Client: The target is an HTH luxR-type domain-containing protein from Actinomycetes, with this sequence: MAEPPAPGVAALTAQEEQIAQLAASGLTNKEIAHRLFLSHRTVGAHLYRVFPKLGVTSRAGLRDALGSGGSGGRAMPSRTPRPPP

The starting minibinder is: SSESERELIRLAREIIRLFRRNGVSSKKNARAIKEKIKKLRRAFRAQIGKDNPEDDRTVEKLFSELIKALSADKPDERRIRELLDMLYEILVDD

Structure prediction before any mutation:
């Protein structure tokens, strides 16, 4: 069943989604790289590949694309514990 | 080497400054920025082989998209700014 390409979160790899969500929350490429133990170049390269998959042109569109354009979910399906401040 | 990385950073910063100062609305300005982008691409290629090849290929694609956008009859300044910002963030850890 080869479907036409559909943009959205389902098109992202797990690492791409993780990077995209951190970028949408406001973290810089350097901060994301530090948190995920990646080089900043790797983070930037992933974001460049993420943008067309989500139909956005910049980091500014990520929050909307991830929050409203997500595959099947409008709320985070995560039950991860929230660290206190 | 650290010298070639410093050259990348210097060129990337110069391109951003030139873009902010002059924009790309005239053919002269778009050509000037395109020539600097080509110089930056050569400096980047001098570093190929030190990182993940897939990431290097992604950066090459970004250079190609940027040069294509700067070569258009009517360069899209908003799109060029977004591509430059992405290129800068990939090449310059700030």
């Amino acid at each position: 069943m080869a479907e036409p390409p559909a943009p959205g979160v389902a098109a992202l790899t797990a690492q791409e989604e993780q990077i995209a969500q951190l970028a949408a929350s406001g973290l810089t490429n350097k901060e994301i790289a530090h948190r995920l133990f990646l080089s900043h170049r790797t983070v930037g390269a992933h974001l460049y590949r993420v943008f067309p998959k989500l139909g956005v042109t910049s980091r500014a569109g990520l929050r909307d694309a991830l929050g409203s354009g997500g595959s099947g979910g409008r709320a985070m399906p995560s039950r991860t514990p929230r660290p206190p401040p | 080497s650290s010298e070639s990385e410093r050259e990348l950073i210097r060129l990337a910063r110069e391109i951003i400054r030139l873009f902010r100062r002059n924009g790309v609305s005239s053919k002269k300005n778009a050509r000037a920025i395109k020539e600097k982008i080509k110089k930056l691409r050569r400096a980047f290629r001098a570093q190929i082989g030190k990182d993940n090849p897939e990431d290097d290929r992604t950066v090459e694609k970004l250079f190609s998209e940027l040069i294509k956008a700067l070569s258009a009859d009517k360069p899209d300044e908003r799109r060029i700014r977004e591509l430059l910002d992405m290129l800068y963030e990939i090449l310059v850890d700030d």

Consultant: Every structure and binding outcome here is computed, and none is measured.

Client: The first step is E82->D, in the binder's fourth helix. E82 hydrogen-bonds to target T57 and rests against T57 and S58.

Consultant: Predicted affinity is essentially unchanged, so the starting design remains the incumbent. Aspartate, one carbon shorter, makes no lasting contact with that target loop, which suggests these contacts contribute little here.

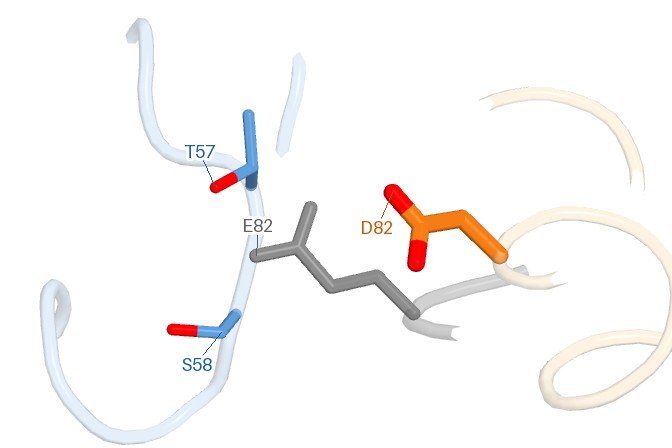
E82->D beside target T57 and S58, with the old side chain gray, the new one orange and target residues blue. Here and below, any dashes link polar atoms that lie close in one sampled model; the text goes by what most predictions agree on, which may be fewer bonds.

Client: What about E82->D together with K61->R, in the third helix? K61 only grazes target Y48.

Consultant: Again the design is predicted to bind about as well, and neither change is kept. Neither new residue settles against the target, so the arginine apparently adds nothing.

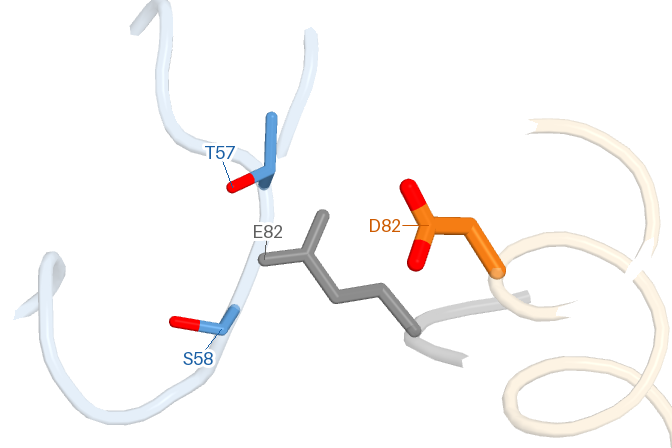
E82->D near target T57 and S58.

Client: Next come E54->L, T58->V and D93->R. E54 lies against target R49, T58 hydrogen-bonds to R49 and touches A45 and Y48, and D93 meets target H40.

Consultant: This variant is predicted to bind worse and is dropped. It cannot be placed reliably on the target. Losing an acid and a hydroxyl beside R49 may leave that arginine short of polar partners, though D93->R could also be responsible.

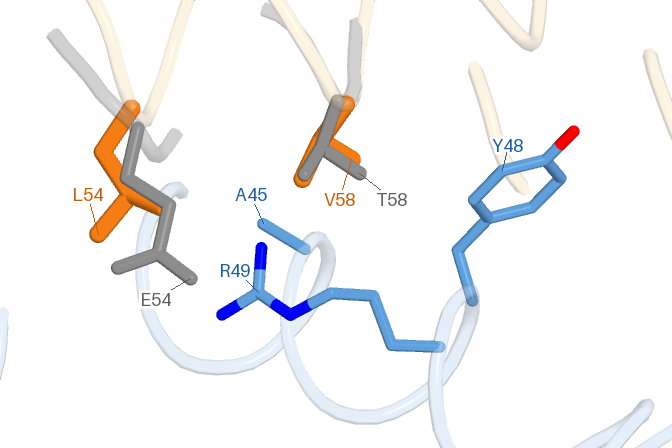
T58->V and E54->L, laid onto the earlier pose, by target A45, Y48 and R49.

Client: And D51->A, D55->N and L91->K? D51 forms a salt bridge with target R41, which L91 brushes. D55 bridges to target R49, hydrogen-bonds to T42 and touches A45.

Consultant: Predicted affinity falls, so the incumbent stays. No dependable pose emerges. Removing acids and adding a lysine plausibly suits this arginine-rich surface poorly, but the individual effects cannot be separated.

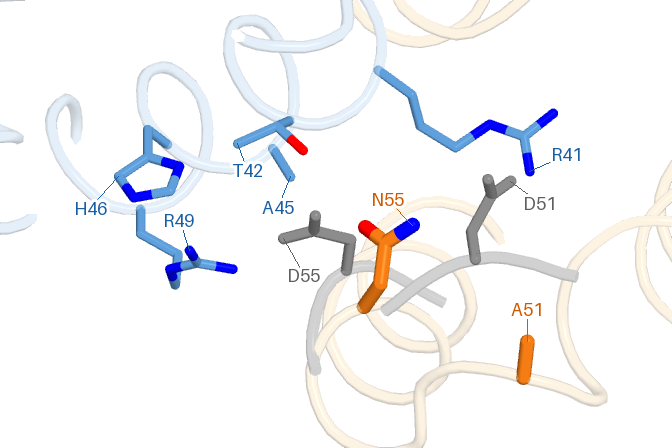
D55->N and D51->A, overlaid on the earlier pose, near target R41, T42 and R49.

Client: How about D56->E with M86->L? D56 has no stable target contact, while M86 sits against target Y48 and F51.

Consultant: The pair is predicted to bind worse and is set aside. Its placement is uncertain. Branched leucine may fit beside those rings less easily than flexible methionine, though D56->E is not ruled out.

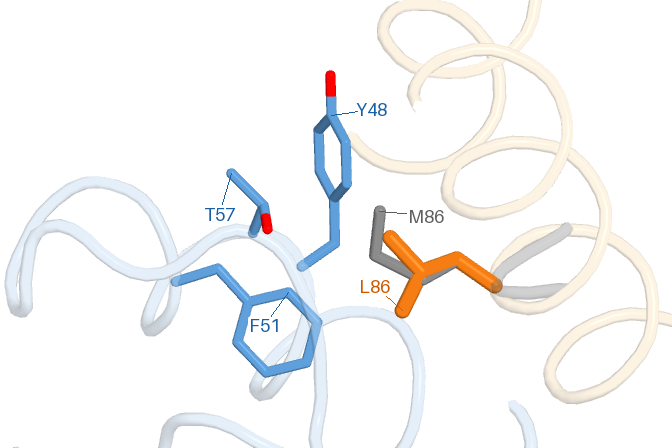
M86->L, superimposed on the earlier pose, with target Y48, F51 and T57.

Client: Now K61->I, L62->D and I90->E. K61 skims target Y48, L62 leans on it, and I90 lies over target R41 and G44.

Consultant: Predicted affinity falls, and none is carried forward. There is no trustworthy pose to inspect. Charges at binder positions 62 and 90 may be costly, since covering a ring or a glycine would take them away from water.

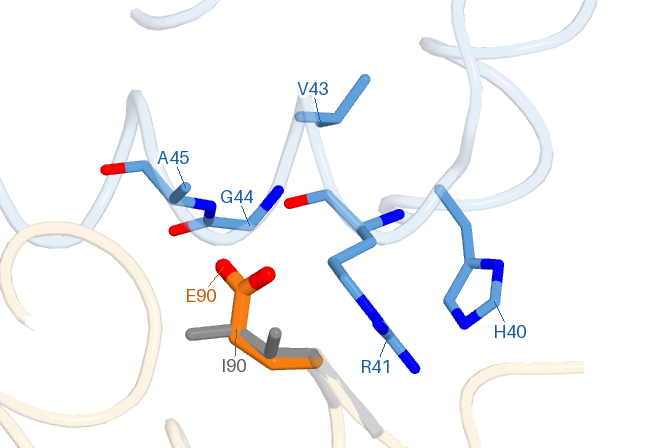
I90->E, laid onto the earlier pose, near target H40, R41 and G44.

Client: What of D56->T, E89->A and V92->I? D56 is free of the target, E89 hydrogen-bonds to target N29 and bridges to R59, and V92 just reaches target H40.

Consultant: Predicted affinity is about level, and the incumbent stays. The pose is doubtful, however, so this is weak evidence that E89's side chain is dispensable.

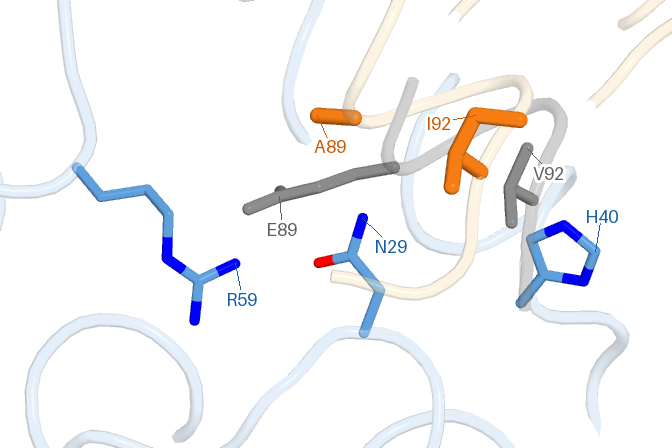
E89->A and V92->I with target N29, H40 and R59.

Client: Then M86->N alone, replacing the methionine against target Y48 and F51?

Consultant: It is predicted to bind far better and becomes the incumbent. N86 still touches Y48, but no longer F51. Elsewhere, binder E5 gains a salt bridge to target R41, and binder E89 loses a hydrogen bond to N29. Those contacts hardly explain so large a gain; perhaps a small, polar amide lets the helix seat more comfortably.

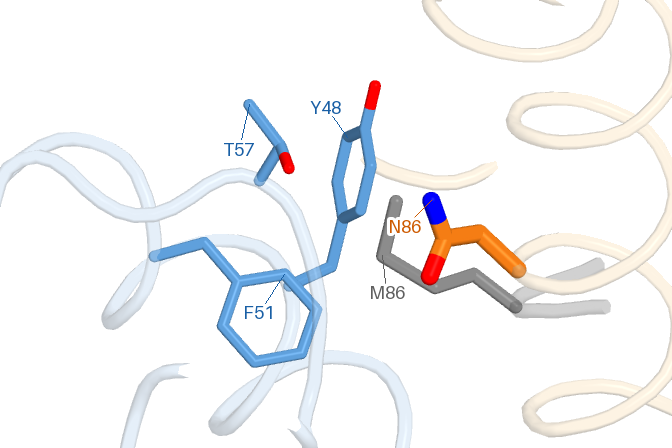
M86->N beside target Y48, F51 and T57.

Client: From there, E89->D? E89 now holds target N29 through a backbone hydrogen bond.

Consultant: Predicted affinity hardly moves, so E89 stays. D89 keeps that bond and adds another to N29, and binder I90 reaches target Y48, but the bridge from binder E5 to R41 disappears. The gains and loss may cancel.

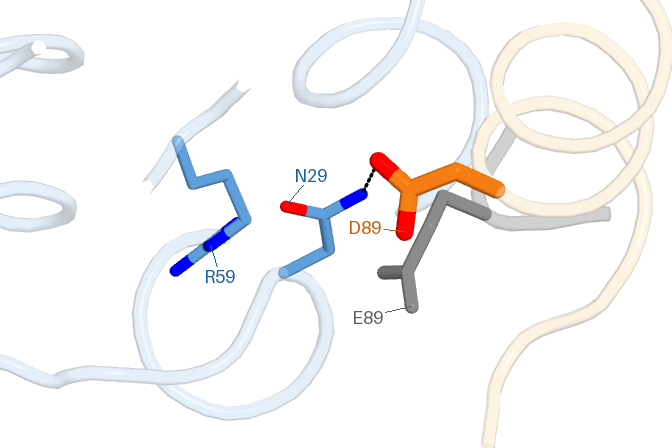
E89->D with target N29 and R59.

Client: Next are E65->D and D93->G. E65 lightly touches target Y48, and D93, in the binder's tail, rests on target K30 and H40.

Consultant: This design is predicted to bind better, making it the incumbent. D65 has no lasting contact, while G93 hydrogen-bonds backbone to backbone with target N29 and K30. Binder V92 gains a backbone bond to K30, and binder I90 meets Y48 while losing its backbone bond to H40. Glycine's flexibility probably lets the tail lie closer, although neither change is tested alone.

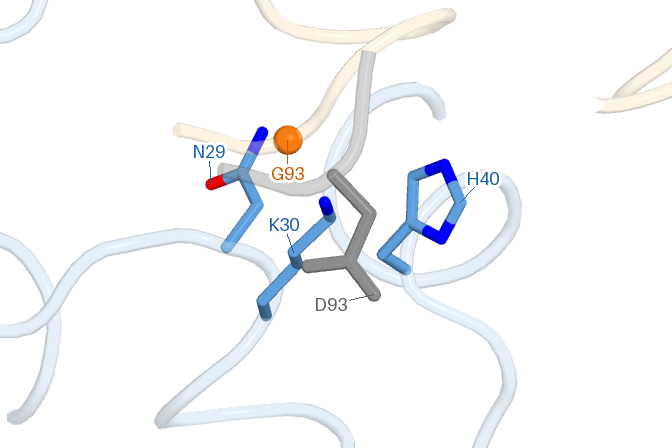
D93->G, with the old binder laid onto the new pose, by target N29, K30 and H40.

Client: What about E5->P, Q47->H and E89->Q? E5, in the first helix, hydrogen-bonds to target H40, and Q47, in the second, to target R41. E89 touches target R59 and keeps its backbone bond to N29.

Consultant: Predicted affinity falls steeply, and all are discarded. P5 leaves the target, H47 scarcely reaches R41, and Q89 retains only the N29 bond. Binder V92 also loses its bond to K30. Proline may distort its helix, and removing acids may weaken attraction to the target, but no single culprit is established.

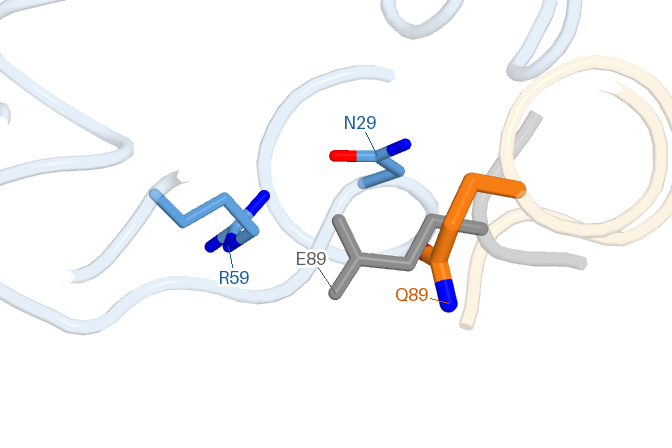
E89->Q near target N29 and R59.

Client: And K61->R, L62->A and R78->K? Of these, only L62 has a steady contact, with target Y48.

Consultant: Predicted affinity rises, and this becomes the incumbent. A62 still touches Y48, R61 grazes Y48 and R49, and K78 stays clear. Binder D65 now hydrogen-bonds to Y48 and binder T58 presses against R49, while binder I90 slips off R41 and A45. The small, nonpolar alanine may let the third helix approach Y48 more closely, though the credit belongs to the set.

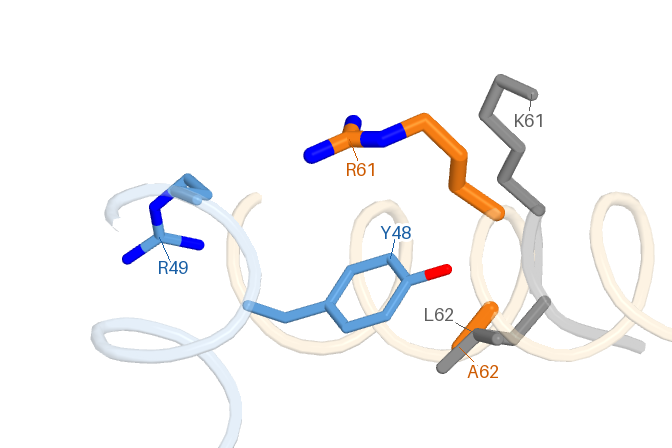
L62->A and K61->R beside target Y48 and R49.

Client: Now V92->L, where valine's backbone hydrogen-bonds to target K30.

Consultant: Leucine is predicted to bind worse, so valine stays. The backbone bond survives, and the contacts do not explain the loss.

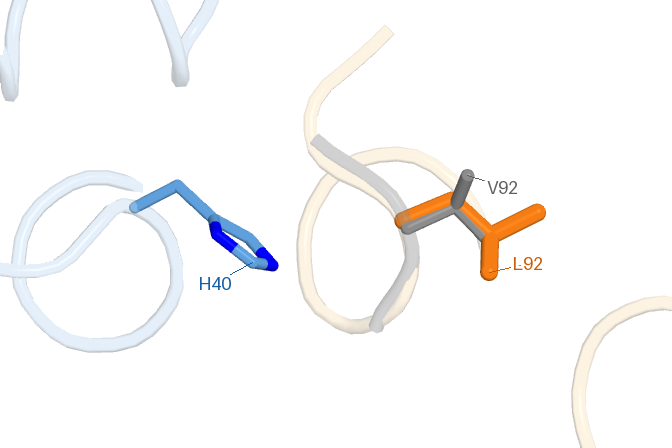
V92->L near target H40.

Client: How does E89->D fare on this incumbent? E89 has its backbone bond to target N29 and a salt bridge to R59.

Consultant: There is no real shift in predicted affinity, and the change is not kept. The shorter acid holds N29 but loses R59, suggesting that this bridge is not essential.

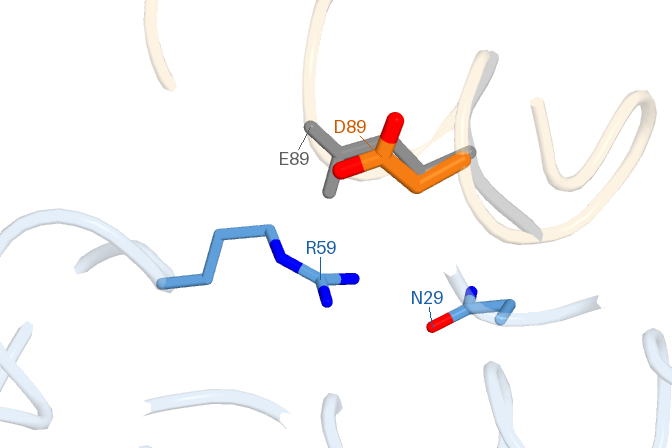
E89->D beside target N29 and R59.

Client: Then E5->W with N86->I? E5 brushes target H40 and R41. N86 now touches target Y48 and F51 and hydrogen-bonds to the backbone of T57.

Consultant: The variant is predicted to bind far worse and is dropped. No reliable pose remains. Isoleucine's side chain cannot make the T57 bond, which fits asparagine's advantage over methionine and the earlier loss with leucine. Still, the bulky tryptophan could contribute.

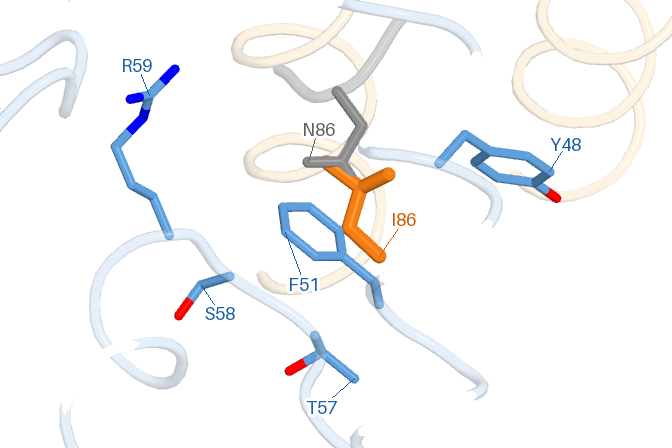
N86->I with target Y48, F51 and T57.

Client: What about E89->D with I90->M? E89 engages target N29 and R59, and I90 covers target G44 and Y48.

Consultant: Predicted affinity holds about steady, so the incumbent stands. D89 keeps the N29 bond and bridges to the target's R82 instead of R59. M90 covers the same patch plus A45. Both positions seem to tolerate side chains of similar chemistry.

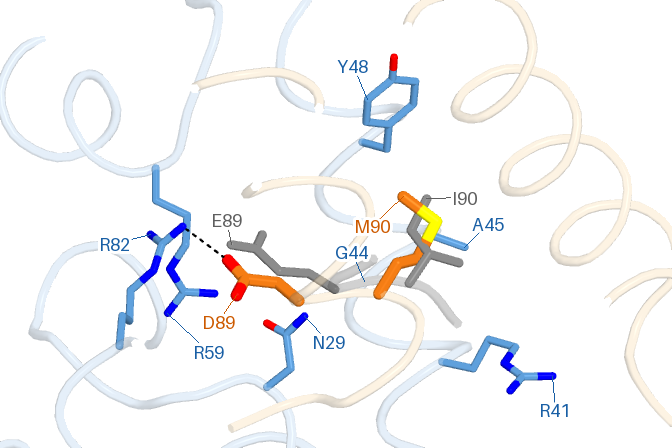
I90->M and E89->D among target N29, G44, A45, Y48, R59 and R82.

Client: Which design is best overall?

Consultant: The incumbent, carrying K61->R, L62->A, E65->D, R78->K, M86->N and D93->G. It is predicted to bind far better than the start, with a confidently modelled interface. Its sequence is: SSESERELIRLAREIIRLFRRNGVSSKKNARAIKEKIKKLRRAFRAQIGKDNPEDDRTVERAFSDLIKALSADKPDEKRIRELLDNLYEILVGD

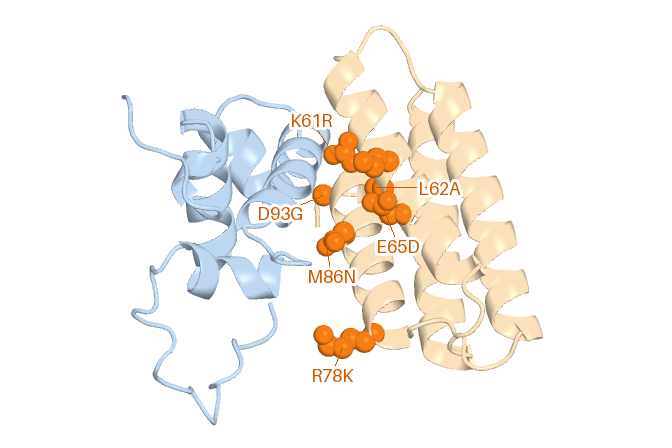
The final complex, target pale blue and binder pale orange, with side chains that differ from the start as orange spheres.

Client: So what does this target want from a binder?

Consultant: The predictions favor two helices gathered around target Y48, with polar partners for the basic residues nearby. In the binder's third helix, that means acids at 54 and 55 and a hydroxyl at 58 for target R49, with D55 also bonding to T42. Alanine at 62 and aspartate at 65 meet Y48.

In the fourth helix, the clearest preference is asparagine at 86, touching target Y48 and F51 and bonding to the T57 backbone. Position 90 suits isoleucine or methionine over target G44 and Y48, and either acid serves at 89. At the binder's end, V92 and a flexible G93 offer backbone bonds to target K30, while D94 supplies a salt bridge.

The predictions disfavor leucine at 92 and the larger hydrophobic residues tried at 86. On evidence from combined changes only, they also argue against stripping the acids facing target R41 and R49, placing charges at binder 62 and 90, or putting proline or tryptophan at binder position 5.